A tryptophan in a loop is the most distinctive residue of this site on the lipoyl-binding domain-containing protein from Bacillaceae. It sits alongside several strands whose backbones offer hydrogen bonds to a partner, in this case a 93-residue minibinder. All structures and contacts here were computed, and each outcome reflects how a prediction rated the interface, with nothing measured.

Target sequence, possibly one domain of the full protein: MTKLELITQEWMSQEIVTSPLYGTIEEVLIGTNQRVDEWEPLFIIKNLNGTFQQITVGISGILSKLNVSKNDQITPGFVMAHIIPDK

Starting binder: EKKKLRIKVQLDENNLFYVIFYTKDGKEVEIPFYVDLEDLSKPSTSEFEFDGEELYATLLREDDLLVVSFYFFKGDIIRHWSALVPLEELLKQ

Predicted starting complex, target first:
């Protein structure tokens, strides 16, 4: 079985977390300067159809900037957070 | 060792940005984004299915960077990856 595997190029020293959809922030599970573990839930978002989804990232590091709060409106591509990855 | 996204970014004569990423087995997956070069602040999105999995991608300019995001949907869990492409580096090519 072939799995999709992504290999990021090192043009920048940060990972940017963006919204995939229109909806709202239901919960923010991470704070600024808090450690992020690989595939740890960072946000719970509510889709326009009322379903909930968890946003996770494939890296570990420190959350350096948090751009959203509970109940904020989100659109595709909206920047929610920045993470400085571990080396 | 950290994981790296292998991507290639192209702009063609019709103002289409292509993000081409490489799967583990070396296949190219081409994700076209229709962009307005006069207003790159608007996000462009592309949705496709790969190997039975849903994949979304977005392209958005933030300052001097193109932010390419990938979203891999597994039920109620979204696995997110991003790549940052310095716009000035892209335009040199």
């Amino acid at each position: 079985m072939t799995k999709l595997e992504l290999i990021t190029q090192e043009w920048m020293s940060q990972e940017i977390v963006t919204s995939p959809l229109y909806g709202t922030i239901e919960e923010v599970l991470i704070g600024t300067n808090q450690r992020v573990d690989e595939w740890e839930p960072l946000f719970i978002i509510k889709n326009l159809n009322g379903t909930f989804q968890q946003i996770t990232v494939g890296i570990s590091g420190i959350l350096s900037k948090l751009n959203v709060s509970k109940n904020d409106q989100i659109t595709p591509g909206f920047v929610m957070a920045h993470i400085i990855p571990d080396k | 060792e950290k994981k790296k996204l292998r991507i290639k970014v192209q702009l063609d004569e019709n103002n289409l940005f292509y993000v081409i990423f490489y799967t583990k087995d070396g296949k190219e997956v081409e994700i076209p984004f229709y962009v307005d070069l006069e207003d790159l602040s608007k996000p462009s999105t592309s949705e496709f299915e790969f190997d039975g999995e849903e994949l979304y991608a977005t392209l958005l300019r933030e300052d001097d960077l193109l932010v390419v995001s990938f979203y891999f949907f597994k039920g109620d869990i979204i696995r997110h990856w991003s790549a940052l492409v310095p716009l000035e580096e892209l335009l040199k090519q």

In the starting model, the binder's last strand paired with target Q54 and T56 and lay against that tryptophan, target W39. The neighboring binder strand met target I16 through P20, while the binder's N-terminus ran along the target's own N-terminal stretch. Each round mutated the current lead, beginning with this design. Mutations always refer to the binder.

## Round 1

L5I+F73Y made no appreciable difference to the prediction and was not kept. Binder L5, in the N-terminal loop, had packed against target L6, I7 and T8 and made backbone hydrogen bonds there, whereas isoleucine only grazed target Q9. Y73 kept the contact with target Q53 but lost P20. A new salt bridge between binder K8 and target E5 may have offset these losses.

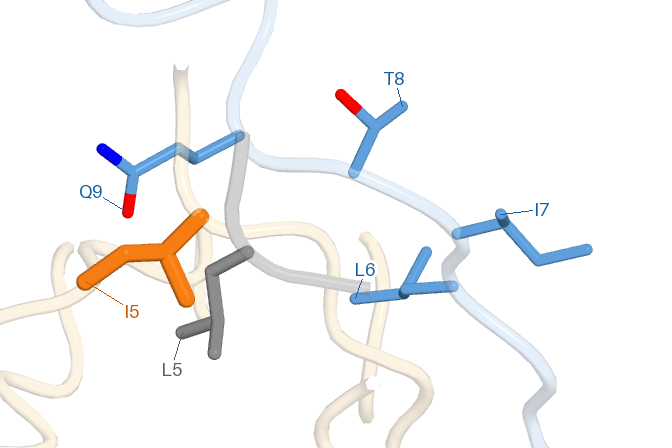
L5I beside target L6, I7, T8 and Q9, with the old side chain in gray, the new one in orange and target residues in blue. Each close-up shows one of several predicted models, with close polar atoms joined by dashes; the text counts only contacts that most of the models share.

## Round 2

With D76S+R79Q, the modelled interface was about as good as before, so the starting design stayed. Binder loop position 76 bonded to target Q54 through its backbone, which serine could do as well as aspartate. On the last strand, Q79 lay against target W39 as arginine had, suggesting that this contact did not need a positive charge.

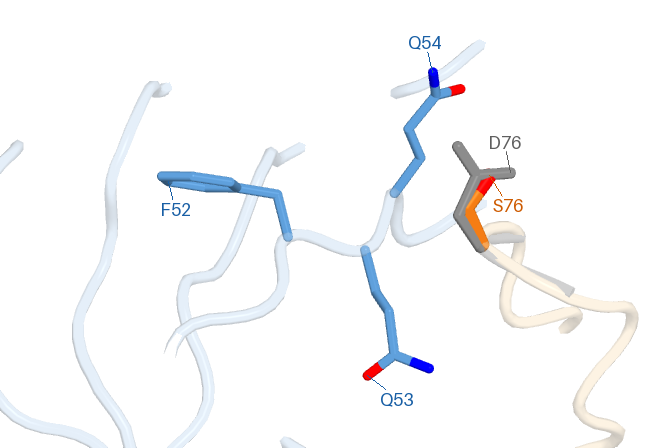
D76S near target F52, Q53 and Q54.

## Round 3

T58I+Y71H was predicted to stabilize the complex and became the current lead. Binder T58 had only brushed the target, but isoleucine packed against the target's P76 and G77 loop, a surface suited to a nonpolar side chain. On the adjacent strand, H71 gave up tyrosine's contacts with target S19 and hydrogen-bonded to both the backbone and side chain of target T18, still touching P20. Binder E62 also gained contacts with target I16 and H82. Either mutation could have supplied the benefit.

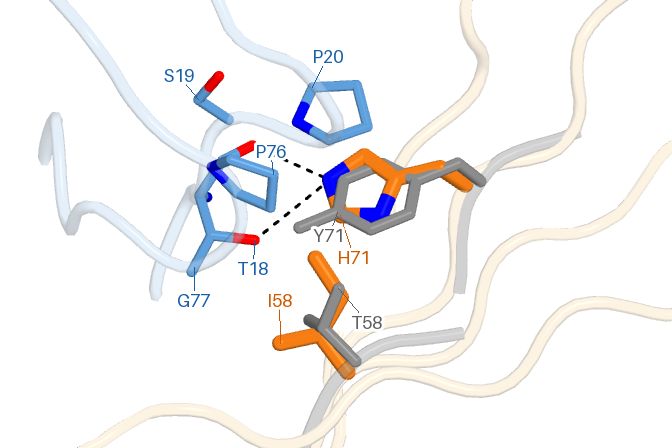
Y71H and T58I with target T18, S19, P20, P76 and G77.

## Round 4

Q10A+R79K came out level with the current lead and was set aside. On the binder's first strand, Q10 had rested on target E5; alanine touched target K3 instead, and binder E30 formed a salt bridge with that lysine. K79 preserved the packing on target W39, as expected of another long side chain able to lie across an indole ring.

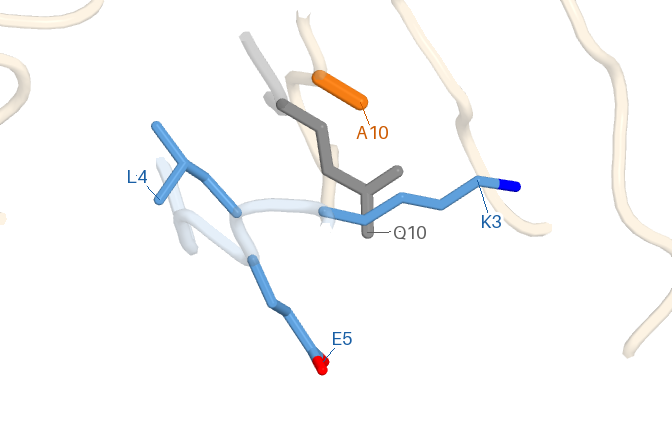
Q10A beside target K3, L4 and E5.

## Round 5

K2F+Q10A brought neither a predicted gain nor a loss, and was dropped. Near the binder's N-terminus, phenylalanine gave up lysine's hydrogen bond to target S60 and hardly reached target W39. A10 again shifted to target K3. Binder K3 gained a salt bridge to target E38, while the first strand lost backbone bonds to target L4 and T8.

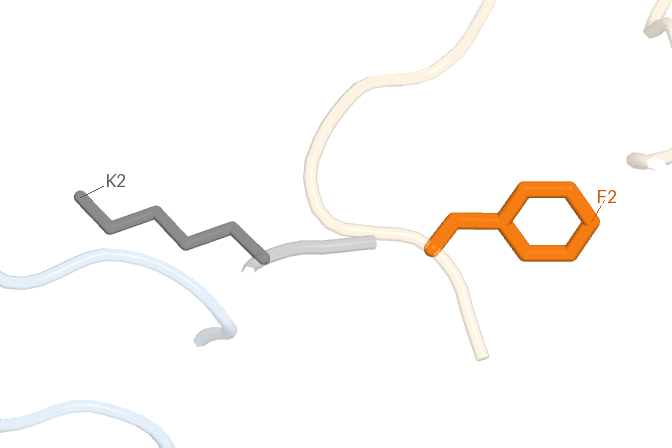
K2F, with the old binder laid onto the new pose and no target residue close enough to draw.

## Round 6

D76Q+L84W was predicted to destabilize the complex severely and was rejected. The model could no longer place the binder with confidence, so the new contacts are unknown. Binder L84 had fitted against target M12, Q14 and I16, where tryptophan may simply have been too large. That seems likelier than trouble at position 76, which used its backbone and had accepted serine, but the two were not tested apart.

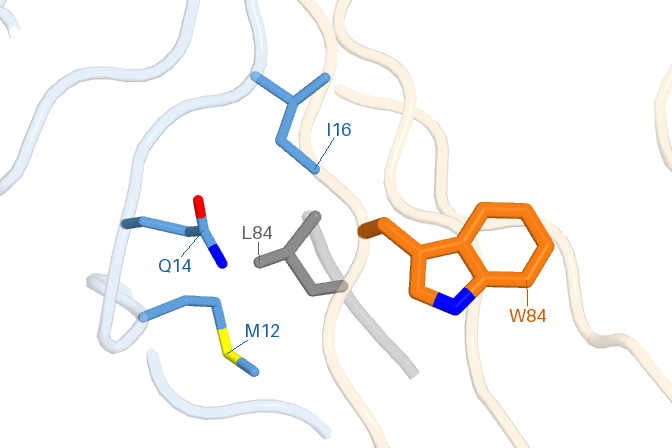
L84W near target M12, Q14 and I16, with the variant laid onto the earlier design's pose.

## Round 7

R79K+W81F left the prediction essentially unchanged and was not adopted. K79 again packed on target W39. Binder W81, on the same strand, had only skimmed target E15 in the current lead, while the smaller phenylalanine settled against target W39. This added aromatic contact brought no evident advantage.

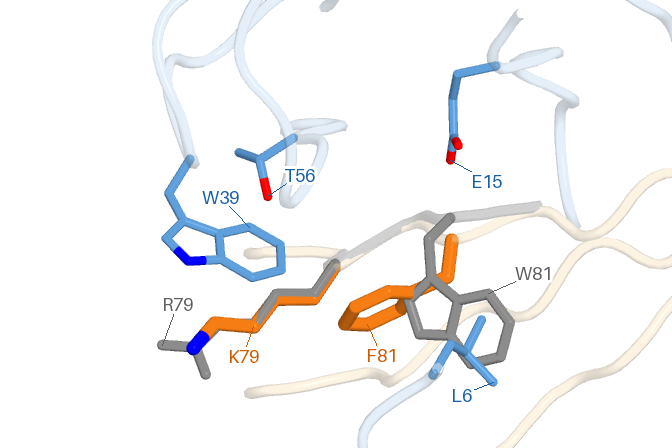
W81F and R79K with target L6, E15, W39 and T56.

## Round 8

The modelled interface held steady with K8T+L90V, and the current lead stayed. Threonine on the first strand lost lysine's salt bridge to target E5 and its packing on I7. In the binder's helix, valine made only slight contact with target L4 and L6, where leucine had packed. The contacts do not explain why these losses cost so little.

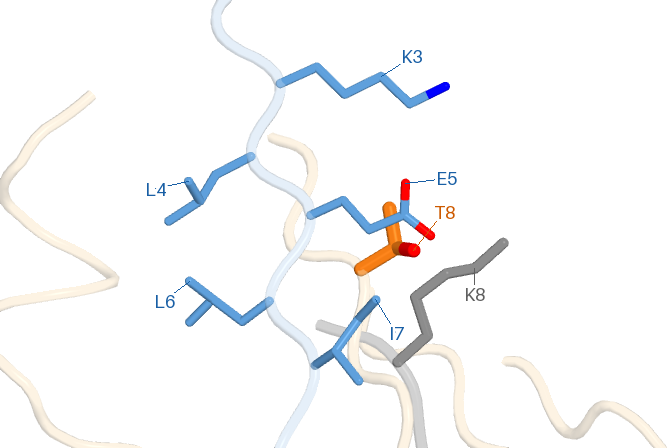
K8T along target K3, L4, E5, L6 and I7.

## Round 9

S69D+D76N was neutral in the prediction and was not carried forward. Aspartate kept the hydrogen bond and packing that binder S69 had made with target T18 and added a bond to its backbone. N76 retained the backbone link to target Q54. Binder H80 and W81 also reached target G58, yet the extra contacts did not add up to an improvement.

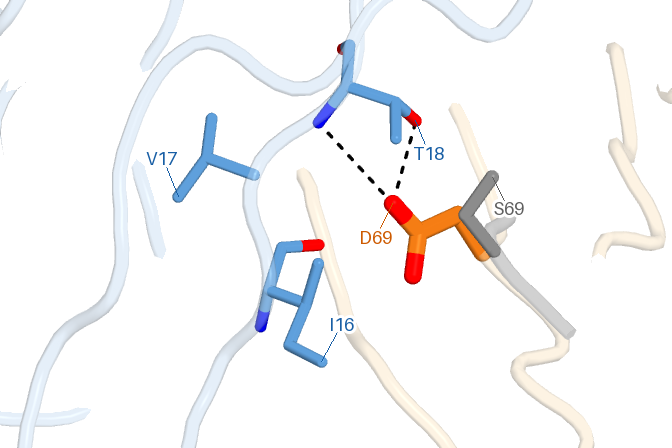
S69D beside target I16, V17 and T18.

## Round 10

I7G+Q10M tied with the current lead in the prediction and was set aside. Glycine lost the packing and backbone bond that binder I7 had made with target T8. The long, flexible methionine lay across both target K3 and E5, perhaps compensating for a looser first strand.

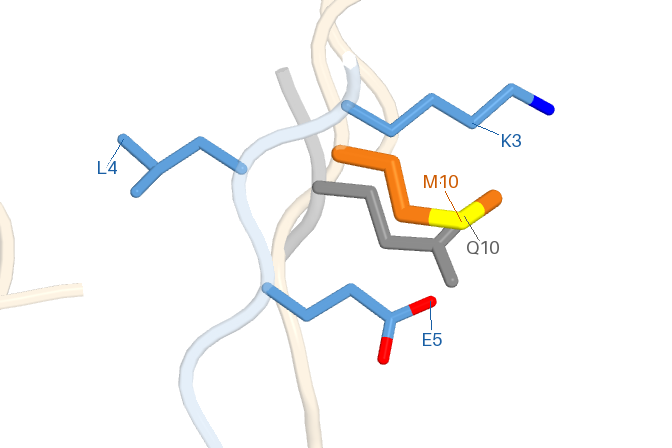
Q10M beside target K3, L4 and E5.

## Round 11

K2F+K4R had no clear predicted effect and was not kept. F2 lost the hydrogen bond to target S60 and found no lasting partner. Binder K4 had just grazed target E10, and arginine did no more at target W11. The binder's tip appeared to contribute little.

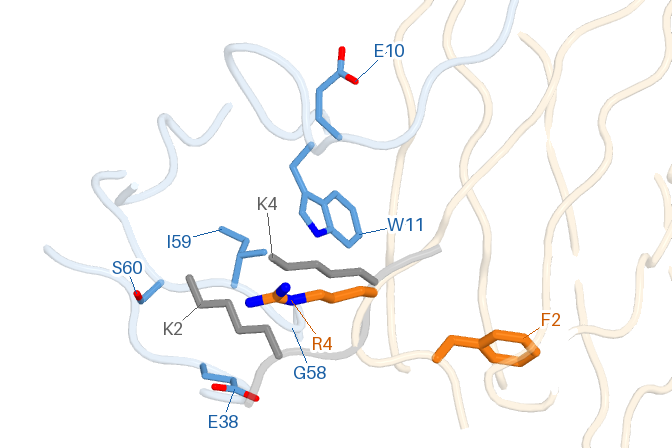
K4R and K2F with target E10, W11, E38 and S60.

## Round 12

For V9I+Q10E, the prediction barely moved, leaving the current lead in place. I9 lost valine's backbone bond to target L6. E10 moved from target E5 to K3, a sensible neighbor for an acid, though no salt bridge appeared. Binder L11 lost its backbone bond to target L4, while binder V85 gained packing on target L6.

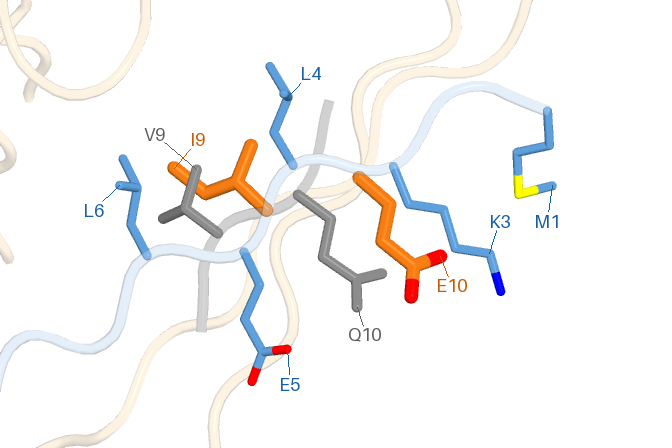
Q10E and V9I along target K3, L4, E5 and L6.

## Round 13

V9L+V85Y came out ahead in the prediction and became the current lead. L9 lost valine's backbone bond to target L6 and only brushed that strand. On the last binder strand, V85 had lightly touched target L6 and T8, and tyrosine was just as tentative at target W11. These contacts do not account for the gain, and neither mutation can be credited alone.

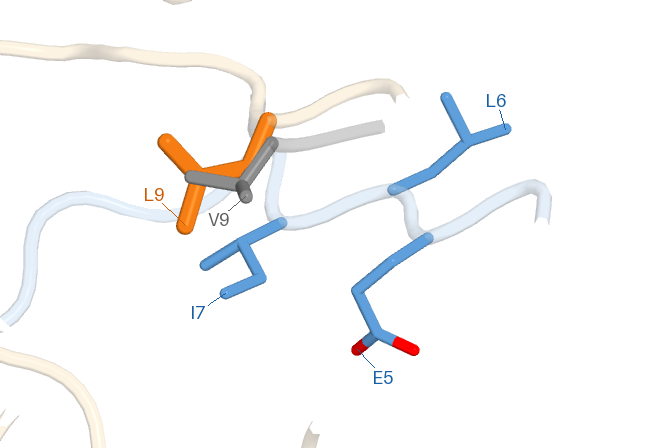
V9L beside target E5, L6 and I7.

## Round 14

With W81R+S82Y, the modelled interface deteriorated sharply, and the pair was discarded. R81 still packed on target W39. Binder S82 had hydrogen-bonded to target E15 and the backbone of I16; tyrosine kept a bond to E15 and packed on E15 and V57, but lost the I16 bond. Binder V67 also left target I16, and binder H80 lost a bond to target E15. A ring in place of the small serine may have wedged the strands apart, although the arginine could have contributed.

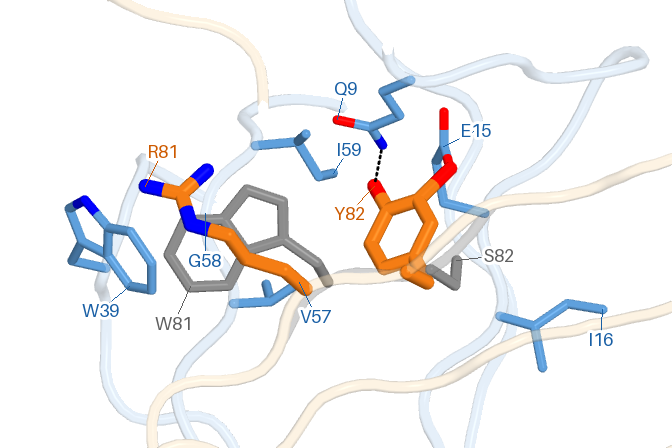
S82Y and W81R with target E15, I16, W39 and V57.

## Round 15

L11I+D76N produced no real predicted change and was not retained. The backbone bond from binder position 11 moved from target K3 to L4, suggesting some play in how the N-terminal strands lined up. N76 once more kept the backbone bond to target Q54.

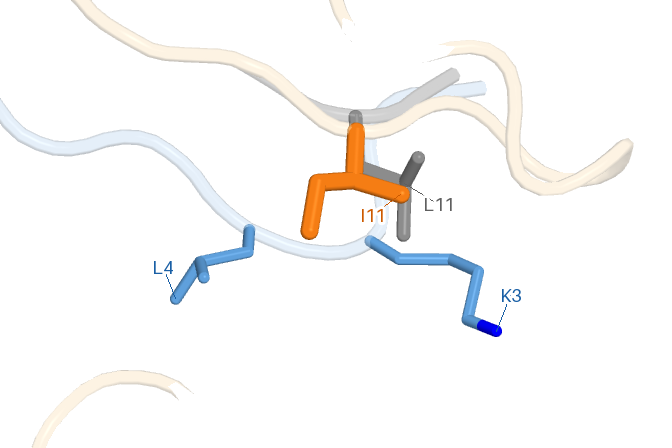
L11I beside target K3 and L4.

## Round 16

Q10A+L90V gave a predicted gain and became the current lead. Alanine, like the glutamine it replaced, touched the target's first strand only lightly, and V90 grazed target L6 and T8 where leucine had no stable contact. Nearby, binder L11 now packed on target L6, and binder Y18 and E30 on target K3, so the smaller side chains may have let their neighbors approach. Both mutations had appeared in neutral pairs on an earlier lead, so the benefit probably depended on their combination or on the round 13 changes.

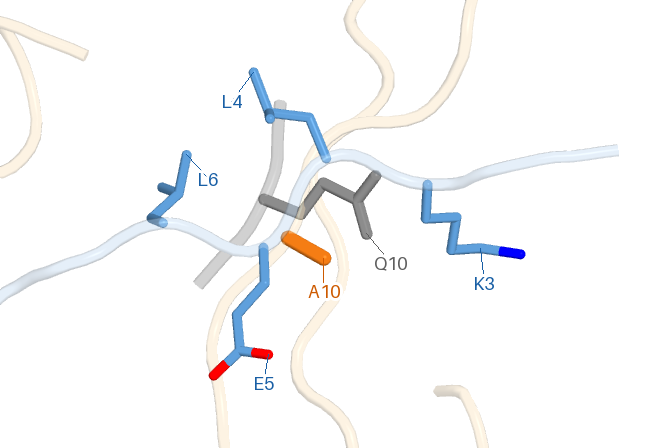
Q10A beside target K3, L4, E5 and L6.

## Round 17

The modelled interface improved with L11R+Y56T, which was carried forward. R11 kept leucine's backbone bond to target L4 and its packing on L6, which arginine's aliphatic stem can supply. Binder strand residue Y56 had made no persistent contact, and threonine only skimmed target P20. Binder Q93 gained packing on target I7, but these small differences leave the gain largely unexplained.

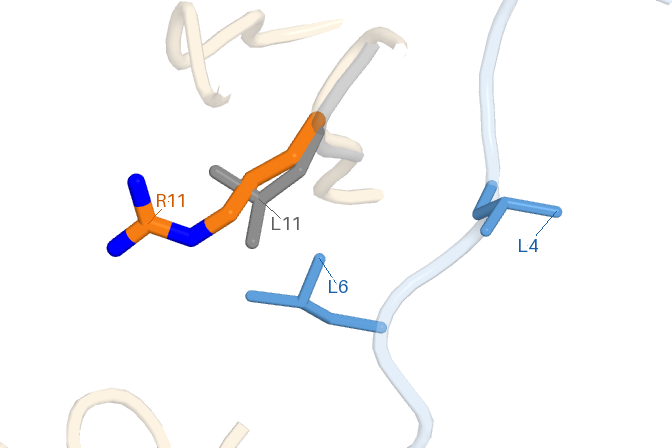
L11R beside target L4 and L6.

## What the predictions favor

The round 17 design was the best overall, far ahead of the start in the prediction and with a confidently modelled interface. It carried T58I+Y71H, V9L+V85Y, Q10A+L90V and L11R+Y56T.

Final binder: EKKKLRIKLARDENNLFYVIFYTKDGKEVEIPFYVDLEDLSKPSTSEFEFDGEELTAILLREDDLLVVSFHFFKGDIIRHWSALYPLEEVLKQ

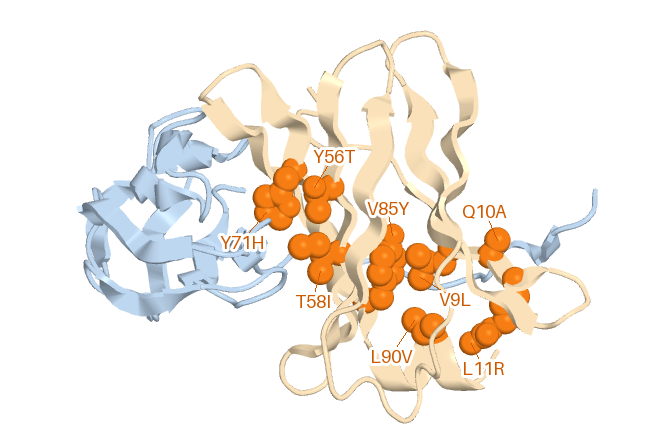
The whole final complex, with the target in pale blue, the binder in pale orange and side chains that differ from the start as orange spheres.

The predictions favored a core in which the backbones of binder residues 76, 78 and 80 paired with target Q54 and T56. Position 76 accepted aspartate, serine or asparagine. Target W39 took a long side chain at binder 79, charged or not, with an aromatic at 81. Around target T18, the models favored hydrogen-bonding residues: serine or aspartate at 69 and histidine at 71 and 80. Nonpolar I58 covered target P76 and G77, and E62 bonded to target H82.

Along the target's N-terminal strand, the best design combined backbone pairing from binder L9 and R11, small side chains at 10 and 90, and salt bridges from binder K8 to target E5 and binder E30 to target K3. Binder Y85 came to rest on target T8 through E10. This region tolerated many substitutions, and individual contacts were a poor guide to outcome.

The predictions argued most strongly against changes near target M12 through I16, favoring a small polar serine at binder 82 and leucine at 84. Both large predicted losses put a bulky aromatic at one of these positions, which makes that the change to avoid, although each came with a second mutation.